Engineer: What is the target?

Analyst: An EfeO-type cupredoxin-like domain-containing protein from a Thermoleophilaceae bacterium, possibly just one domain of it.

Engineer: The target sequence is MRRLLPVLWVVLAALAGCGGDDPPTRTVRVGAGEPVRVSGSEYTFDPGRIIVAGGPARLRVTLDNQGDLAHNIKVLDGDAEIGGLSSFPAGEERTTTVAVEPGRYRLVCTVADHEELGMEGELEVRP

Our starting antibody Fv is VH: QVQLVQSGAEVKKPGSSVKVSCKASGGTFRSGSYSWVRQAPGQGLEWMGGILPRRGTTNYAQKFQGRVTITADESTSTAYMELSSLRSEDTAVYYCARLSAVPVPGGGRRKGPDLIWGQGTTVTVSS VL: QSALTQPASVSASPGQSITISCTGTSSELGEDNFVSWYQQHPGKAPKLLIFDDSVRLSGVSHRFSGSKSGNTASLTISGLQAEDEADYYCSSKTSSRKRVFGTGTKVTVL

This is the structural model for those sequences.
């Protein structure tokens, strides 16, 4: 006799009061020409929000993969990818340069369903 | 224990619309992402689109762009899919699915995914 | 949207191993396009088995394993059991961030 027991909610409920929930989204502000470092793990970017003062800019973006799975980071303008990294293994880091105009962009991990699981963020470039 | 309960079966005429509901219970609504997948009789699975309630962002399959609208109502923990201009080939079982990650004790990381399906809603389009 | 290509059916005796292939274009199953695998028994909703090419969901038997090389993904079921008789679908998120399913494979246990 095999049963599929939906015990996931019980585990979540047991853990929900611990303060071990997702950390608050961290915002980082950088000036034009300042490099941007993002830590990635399952399934979050830290910082989750980046504000760049003084665009347009050429941003050096580093993703430090601190997780157990392959990850990437893509910069989207609406649905258009304007820059980012191909996926790479856990424990490594990679850097890319993205040219950005003033505006609002999304940061997403495009590996599988990682975006839907929470691996996404915001990039705001101020004039 | 998250569960998804969908609205009941519908019989529709060509040219009309259908709106299927998907009520989530036993979890935090905005922590999940919600997708709609249909299956015509004797056929395979077909992705229609999804929504991230946390961001309000939608993503639709190209085939359904312009005919499908996916929404979420956090106050009732309900996702909706509306398909307009119905044709006989829209006869199918329509599933909602919730994707989420499980927090790891100590914060910062999640494991997952956890994928929960609704029971399906049969929509029959006939004259 | 095109469907990923799978064999229509695969069969084997209990205890044998089978492999289900899933092929697509480089924008569907390339290096940055990860595959998931679903099992569906008749009359039931699908169940996710494998995500990120090879990672099993919690509670999924170690008899299921996934891999991807080139534009081809594979699901292997070892030690085939009667309960494994079902339809199996691969799925990926394309380079345009749209989900696509494979054509499905009926597994028969002889």
């Amino acid at each position: 006799m095999r049963r599929l027991l939906p015990v996931l909610w019980v585990v979540l409920a047991a853990l929900a009061g611990c303060g071990g929930d997702d950390p608050p989204t961290r915002t980082v502000r950088v000036g034009a020409g300042e490099p941007v470092r993002v830590s990635g793990s399952e399934y979050t970017f830290d910082p989750g929000r980046i504000i760049v003062a003084g665009g347009p800019a050429r941003l050096r973006v580093t993703l430090d993969n601190q997780g157990d799975l392959a990850h990437n980071i893509k910069v989207l303008d609406g649905d258009a990818e304007i820059g980012g990294l191909s996926s790479f293994p856990a424990g490594e880091e990679r850097t890319t340069t993205v040219a950005v105009e003033p505006g609002r962009y999304r940061l997403v991990c495009t590996v599988a369903d990682h975006e839907e699981l929470g691996m996404e963020g915001e990039l705001e470039v101020r004039p | 224990q998250v569960q998804l309960v969908q609205s009941g079966a519908e019989v529709k005429k060509p040219g009309s619309s259908v709106k299927v509901s998907c009520k989530a219970s036993g979890g935090t609504f905005r922590s999940g992402s919600y997708s709609w997948v249909r299956q015509a009789p004797g056929q395979g699975l077909e992705w229609m689109g999804g929504i991230l309630p946390r961001r309000g962002t939608t993503n639709y399959a190209q085939k359904f762009q312009g005919r499908v609208t996916i929404t979420a109502d956090e106050s009732t923990s309900t996702a909706y899919m509306e398909l307009s201009s119905l044709r006989s080939e829209d006869t199918a079982v329509y599933y909602c699915a919730r994707l989420s990650a499980v927090p790891v004790p100590g914060g910062g990381r999640r494991k997952g995914p956890d994928l929960i399906w609704g029971q399906g809603t049969t929509v029959t389009v006939s004259s | 949207q095109s469907a990923l290509t799978q064999p229509a059916s695969v069969s084997a005796s209990p205890g044998q191993s089978i492999t289900i292939s899933c092929t697509g274009t480089s924008s569907e199953l390339g290096e940055d396009n990860f595959v998931s695998w679903y099992q569906q028994h008749p009359g039931k909703a699908p169940k996710l088995l494998i995500f990120d090419d090879s990672v099993r969901l919690s509670g999924v038997s170690h008899r299921f394993s996934g891999s991807k090389s080139g534009n081809t993904a594979s699901l292997t079921i070892s030690g085939l059991q009667a309960e494994d008789e079902a339809d199996y679908y691969c799925s990926s998120k394309t380079s345009s961030r749209k989900r696509v399913f494979g054509t499905g494979t009926k597994v028969t246990v002889l």

Where is the site?

Analyst: It centres on the target's loop T110 to D113 and helix H114 to L117, with Y43, D68, S87, R106 and E120 around them, so it is largely acidic. Numbering is sequential along each chain, and antibody residues carry VH or VL. Every structure and binding effect here is computed, and none is measured.

Engineer: VH G112, in CDR-H3, only grazes target Y43. If we introduce G112T, should we expect improvement?

Analyst: Yes, improvement is expected, and this mutant becomes the incumbent. Threonine also only grazes Y43, but VH P113 now rests against that ring, VH R110 takes over the D68 salt bridge from VH R109, and VH R54 hydrogen-bonds to the E116 backbone. Replacing flexible glycine may steady the loop and position its neighbours.

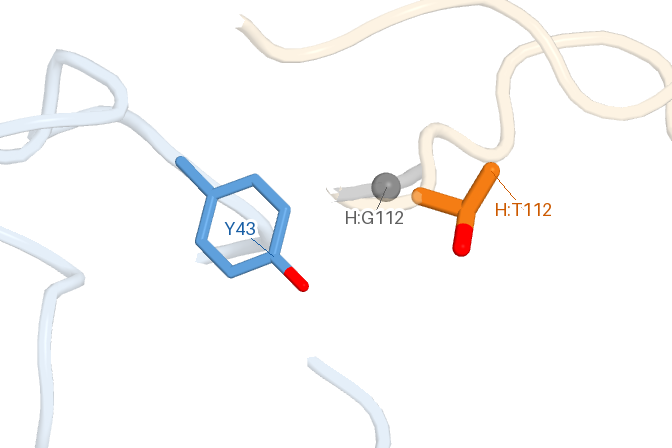
VH G112T beside target Y43, with the old side chain gray, the new one orange and target residues blue. The close-ups each come from a single predicted structure, whose polar contacts are dashed; some don't hold up in repeat predictions, and the text doesn't count them.

Engineer: VH R55, in CDR-H2, lies against target E120 and E122 and salt-bridges both. Is R55F predicted to strengthen or weaken binding?

Analyst: Neither; predicted binding stays about the same. Phenylalanine keeps contact with E120 but cannot form the bridges. They may be worth little, as is common where water competes for the charges.

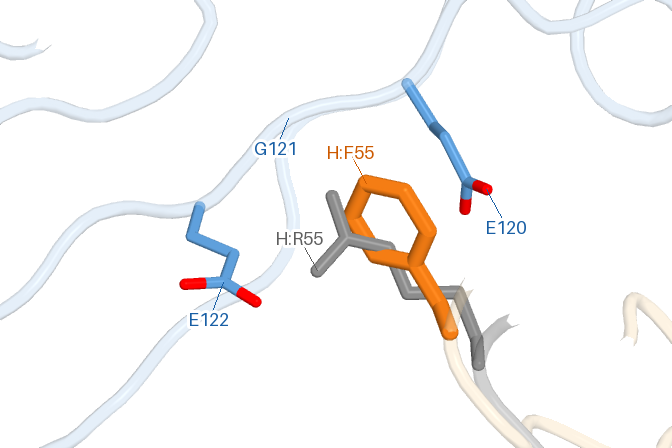
VH R55F with target E120, G121 and E122.

Engineer: VH T112 brushes target Y43. Would dropping T112V from the panel mean missing a better binder?

Analyst: No, it is predicted to bind about the same. Valine has no lasting target contact. It resembles threonine in shape, which suggests the hydroxyl is dispensable.

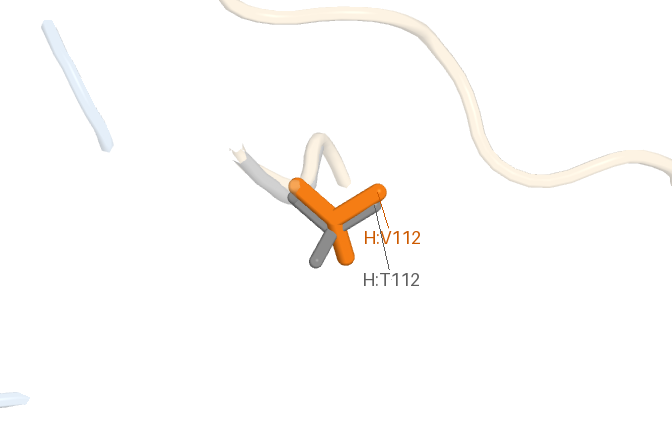
VH T112V, with no target residue near enough to draw.

Engineer: Back to VH R55 and its bridges to target E120 and E122. Does R55K strengthen or weaken the complex?

Analyst: It does neither in the prediction. Lysine keeps both bridges, yet fares like phenylalanine, so charge here seems optional.

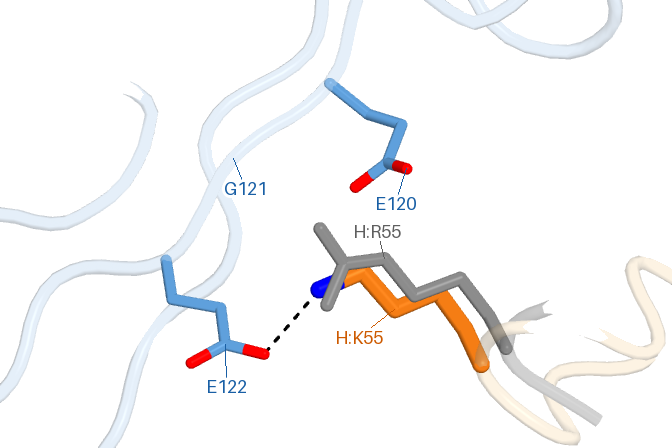
VH R55K with target E120, G121 and E122.

Engineer: VL E31, in CDR-L1, makes glancing contact with target S87. Does binding rise after E31P?

Analyst: No, predicted binding stays flat. Proline makes no consistent contact, and this peripheral position apparently tolerates both a stiffer backbone and the lost charge.

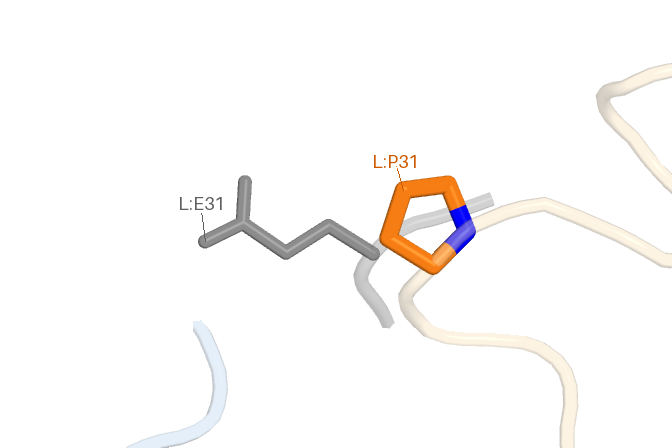
VL E31P, with no target residue near enough to draw.

Engineer: VL R99, in CDR-L3, salt-bridges target D113. Is R99N favourable or unfavourable?

Analyst: It looks neutral in the model. The shorter, uncharged asparagine hardly reaches D113, so that bridge probably adds little alone.

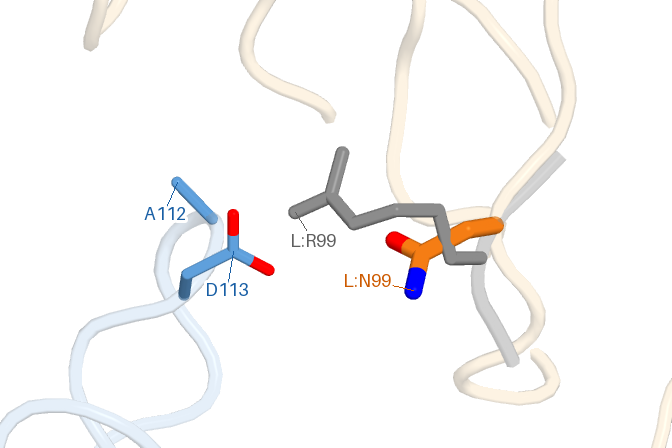
VL R99N with target A112 and D113.

Engineer: VH R110, in CDR-H3, pairs with target D68. Should we expect R110G to improve the binder?

Analyst: No, expect no meaningful change. Glycine gives up the salt bridge and has no persistent contact. This ion pair seems expendable too.

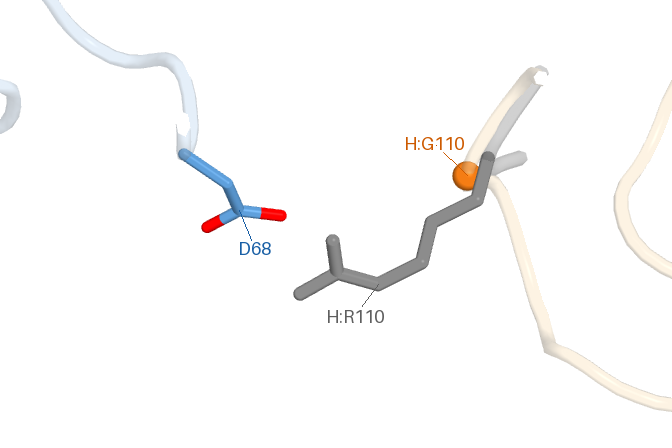
VH R110G with target D68.

Engineer: VH T28 skims target G19, while VH L99 sits against D113 and L117. Is T28L/L99F predicted to bind more strongly or more weakly?

Analyst: Predicted binding is about level. VH L28 skims D21, and VH F99 keeps the old contacts and adds E116, while VH L52 loses its contact with E116. The ring may simply redistribute packing, though the two swaps cannot be separated.

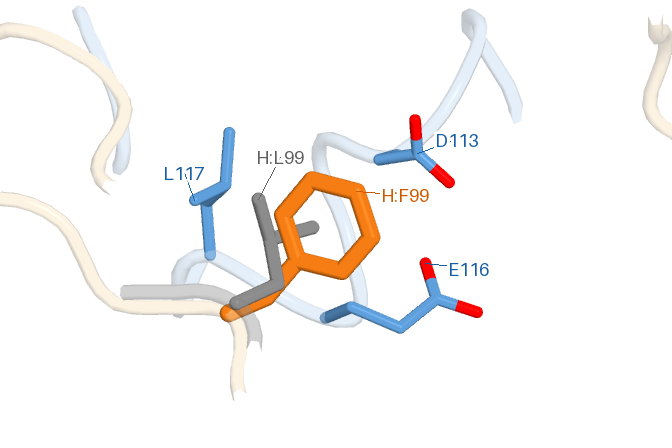
VH L99F with target D113, E116 and L117.

Engineer: VH T57 is just within reach of target R106. VL R97 leans on L76 and T110 and bridges to E115, but lies near the like-charged R106. Would skipping T57Y/R97Y cost us a better binder?

Analyst: No, its computed binding is much the same. VH Y57 lies against R106, and VL Y97 keeps T110 and hydrogen-bonds to E81. These gains may only offset the lost E115 bridge and the loss of VL D32's contacts with S86.

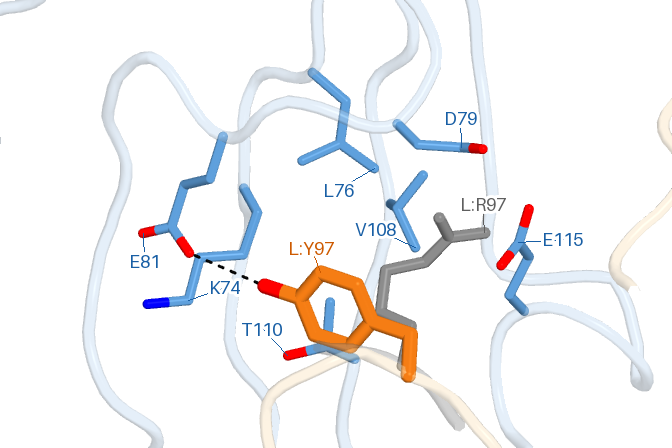
VL R97Y with target K74, L76, D79, E81, V108, T110 and E115.

Engineer: VH L52 rests on target E115 and E116, and framework residue VL F51 lightly touches Y43 and L69. Does L52A/F51Y strengthen or weaken the complex?

Analyst: Neither, as modelled. Alanine loses the leucine's contacts, and tyrosine only brushes Y43. Unless the swaps cancel, leucine against these glutamates seems to contribute little.

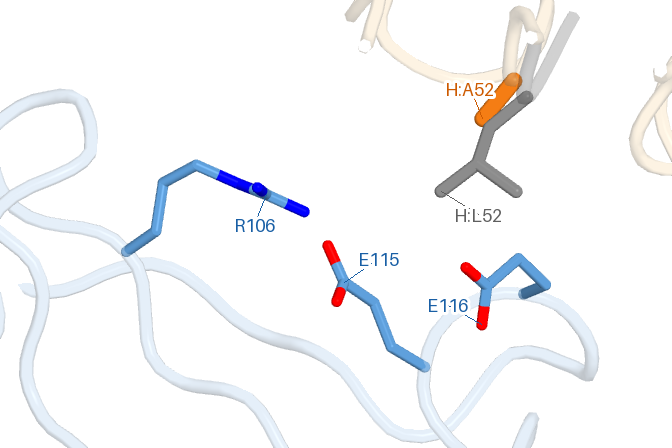
VH L52A with target R106, E115 and E116.

Engineer: Take VH T112 again, at the edge of target Y43. Does binding rise after T112L?

Analyst: No, the prediction stays flat. Leucine finds no stable contact, so its extra hydrophobic surface probably goes unused.

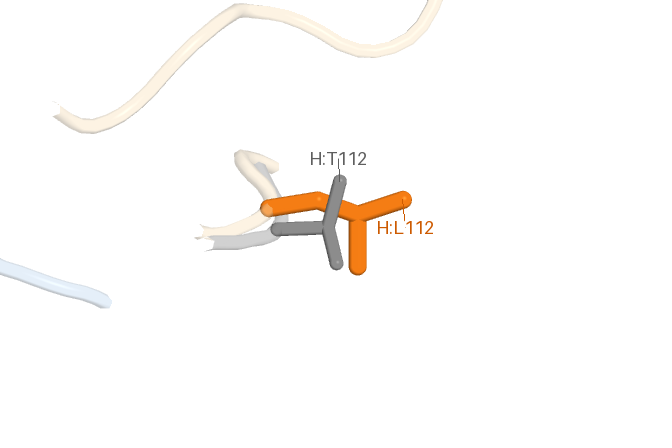
VH T112L, with no target residue near enough to draw.

Engineer: And is VH T112I, at that same light contact with Y43, favourable or unfavourable?

Analyst: It is predicted to be neutral. Isoleucine grazes Y43 as threonine does. Threonine, valine, leucine and isoleucine all fare alike, which suggests that having a side chain matters more than which of these it is.

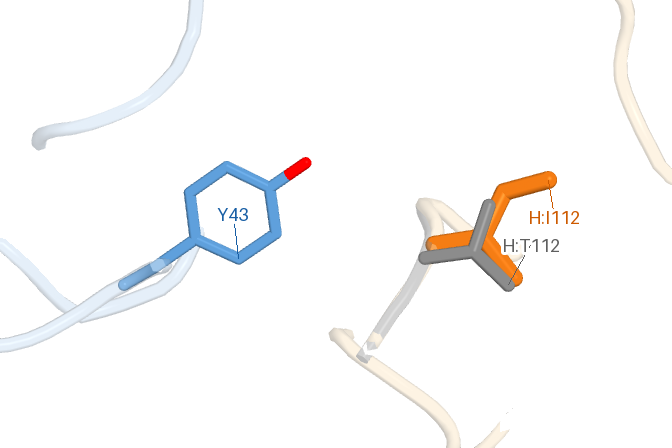
VH T112I with target Y43.

Engineer: VL R97 touches target L76 and T110 and pairs with E115, close to R106. Should we expect improvement from R97Q?

Analyst: No, expect little change. Glutamine keeps only a faint contact with T110. Losing the attraction to E115 may balance relief from the repulsion by R106.

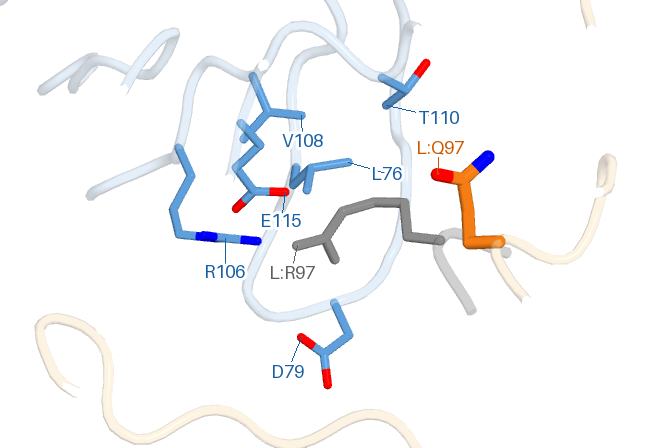
VL R97Q with target L76, D79, R106, V108, T110 and E115.

Engineer: VL F34, in CDR-L1, covers target A70, S87, V111 and A112, and VL R97 has the contacts just described. Is F34Y/R97L predicted to strengthen or weaken binding?

Analyst: Neither; it is predicted to match the incumbent. VL Y34 keeps V111 and A112 and hydrogen-bonds to S87, while VL L97 keeps T110. But VL D32 loses hydrogen bonds to S86 and the S87 backbone, so one polar contact may just replace others.

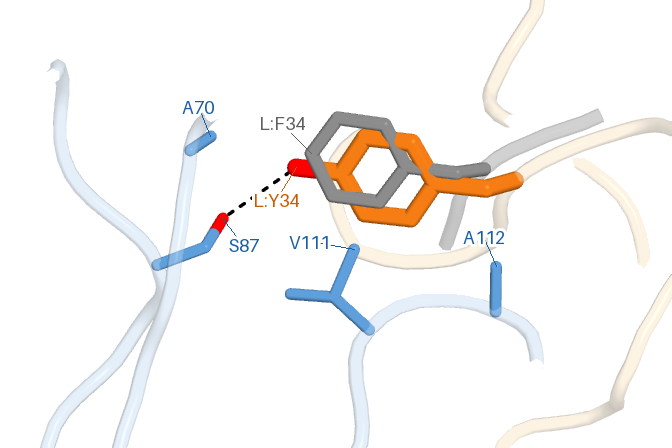
VL F34Y with target A70, S87, V111 and A112.

Engineer: VL F34 still covers target A70, S87, V111 and A112. Would dropping F34N mean missing a better binder?

Analyst: Yes, keep it; it is predicted to bind better and becomes the incumbent. Asparagine retains only A112, but VL D32 now reaches V111, VH L52 meets E120, and VH T57 meets R106. The VH R110 bridge to D68 and the VH P113 contact with Y43 disappear. Removing the bulky ring may let the antibody seat more comfortably, though the contacts alone don't establish that.

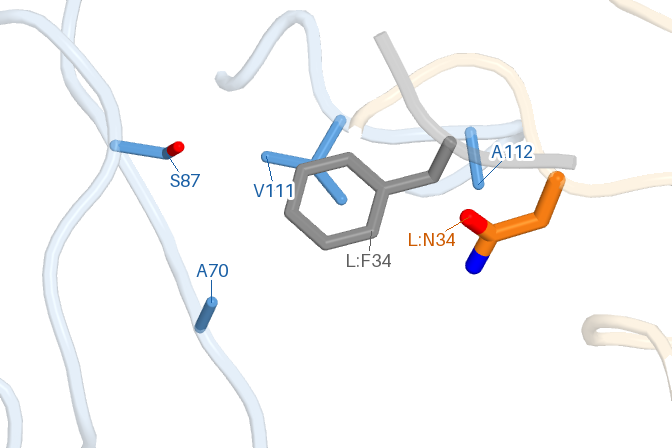
VL F34N with target A70, S87, V111 and A112.

Engineer: VH V104, in CDR-H3, has no regular target contact. VL R97 still touches L76 and T110 and bridges to E115, near R106. Does V104T/R97K strengthen or weaken the complex?

Analyst: It strengthens the predicted complex, giving a new incumbent. VH T104 remains out of contact, while VL K97 trades arginine's contacts for a hydrogen bond to the T110 backbone. The pose shifts: VH R54 regains the E116 backbone and VH R110 bonds to the Q66 backbone, although VH R55 ends up near the like-charged R106. The new seating may explain the gain, but neither swap is tested alone, so neither gets the credit.

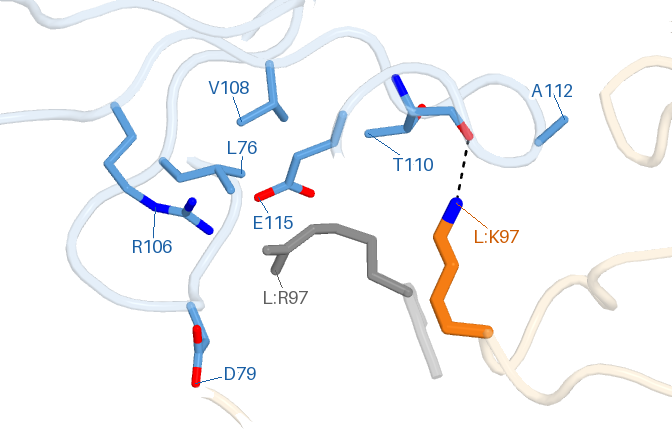
VL R97K with target L76, D79, R106, V108, T110, A112 and E115.

Engineer: VH S31, in CDR-H1, makes marginal contact with target D22. Does binding rise after S31G?

Analyst: No, predicted binding holds level, and the incumbent stays. Glycine loses that contact, which probably matters little, and a new bridge from VH R109 to D46 brings no evident gain.

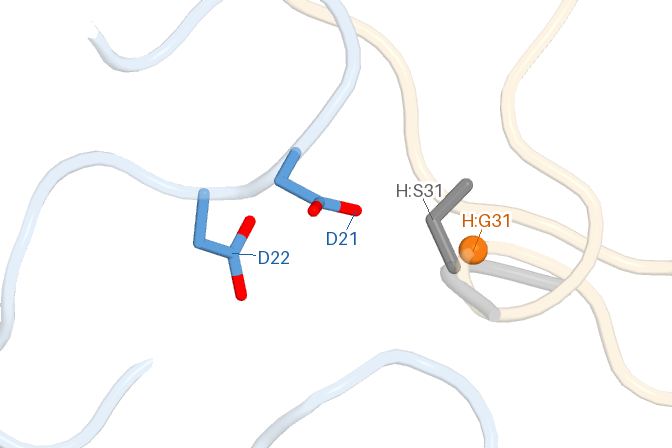
VH S31G with target D21 and D22.

Engineer: Which design comes out best overall?

Analyst: The one carrying VH V104T/G112T and VL F34N/R97K. It is predicted to bind far better than the start, with a confidently modelled interface. Its sequence is VH: QVQLVQSGAEVKKPGSSVKVSCKASGGTFRSGSYSWVRQAPGQGLEWMGGILPRRGTTNYAQKFQGRVTITADESTSTAYMELSSLRSEDTAVYYCARLSAVPTPGGGRRKTPDLIWGQGTTVTVSS VL: QSALTQPASVSASPGQSITISCTGTSSELGEDNNVSWYQQHPGKAPKLLIFDDSVRLSGVSHRFSGSKSGNTASLTISGLQAEDEADYYCSSKTSSKKRVFGTGTKVTVL

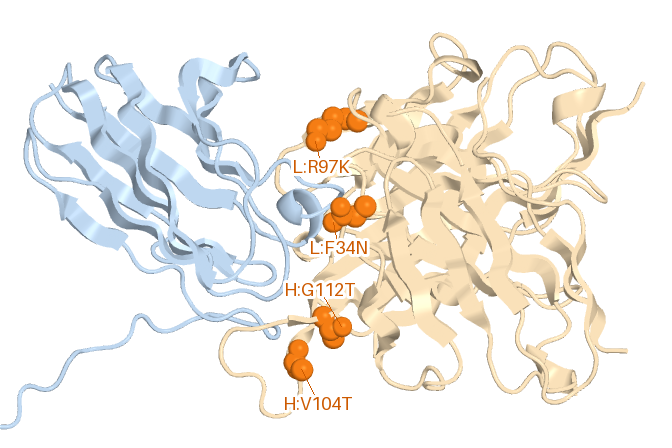
The whole final complex, with the target pale blue, the binder pale orange and side chains that differ from the start as orange spheres.

Engineer: So what does this target want from a binder?

Analyst: The predictions favor a close fit around its T110 to L117 stretch. In the final model, nonpolar VH L99, A101 and P113 and VL F51 gather around target L117. VL D52 hydrogen-bonds to Y43 and H114, and VL D32 to S87 and the A112 backbone. Basic residues meet the acids: VL K93 pairs with D113 and E116, VH R54 with E120, VH R110 with E42 and D68, and VH K111 with D22. Most of these positions go unvaried, so their importance is inferred from contacts.

The swaps favor threonine or an aliphatic residue over glycine at VH 112, small polar asparagine over an aromatic ring at VL 34, and lysine at VL 97 together with threonine at VH 104. Avoid adding bulk merely to gain contacts, and avoid relying on any single salt bridge: those at VH 55, VH 110 and VL 99 each come away with little predicted effect in the designs where they are tested.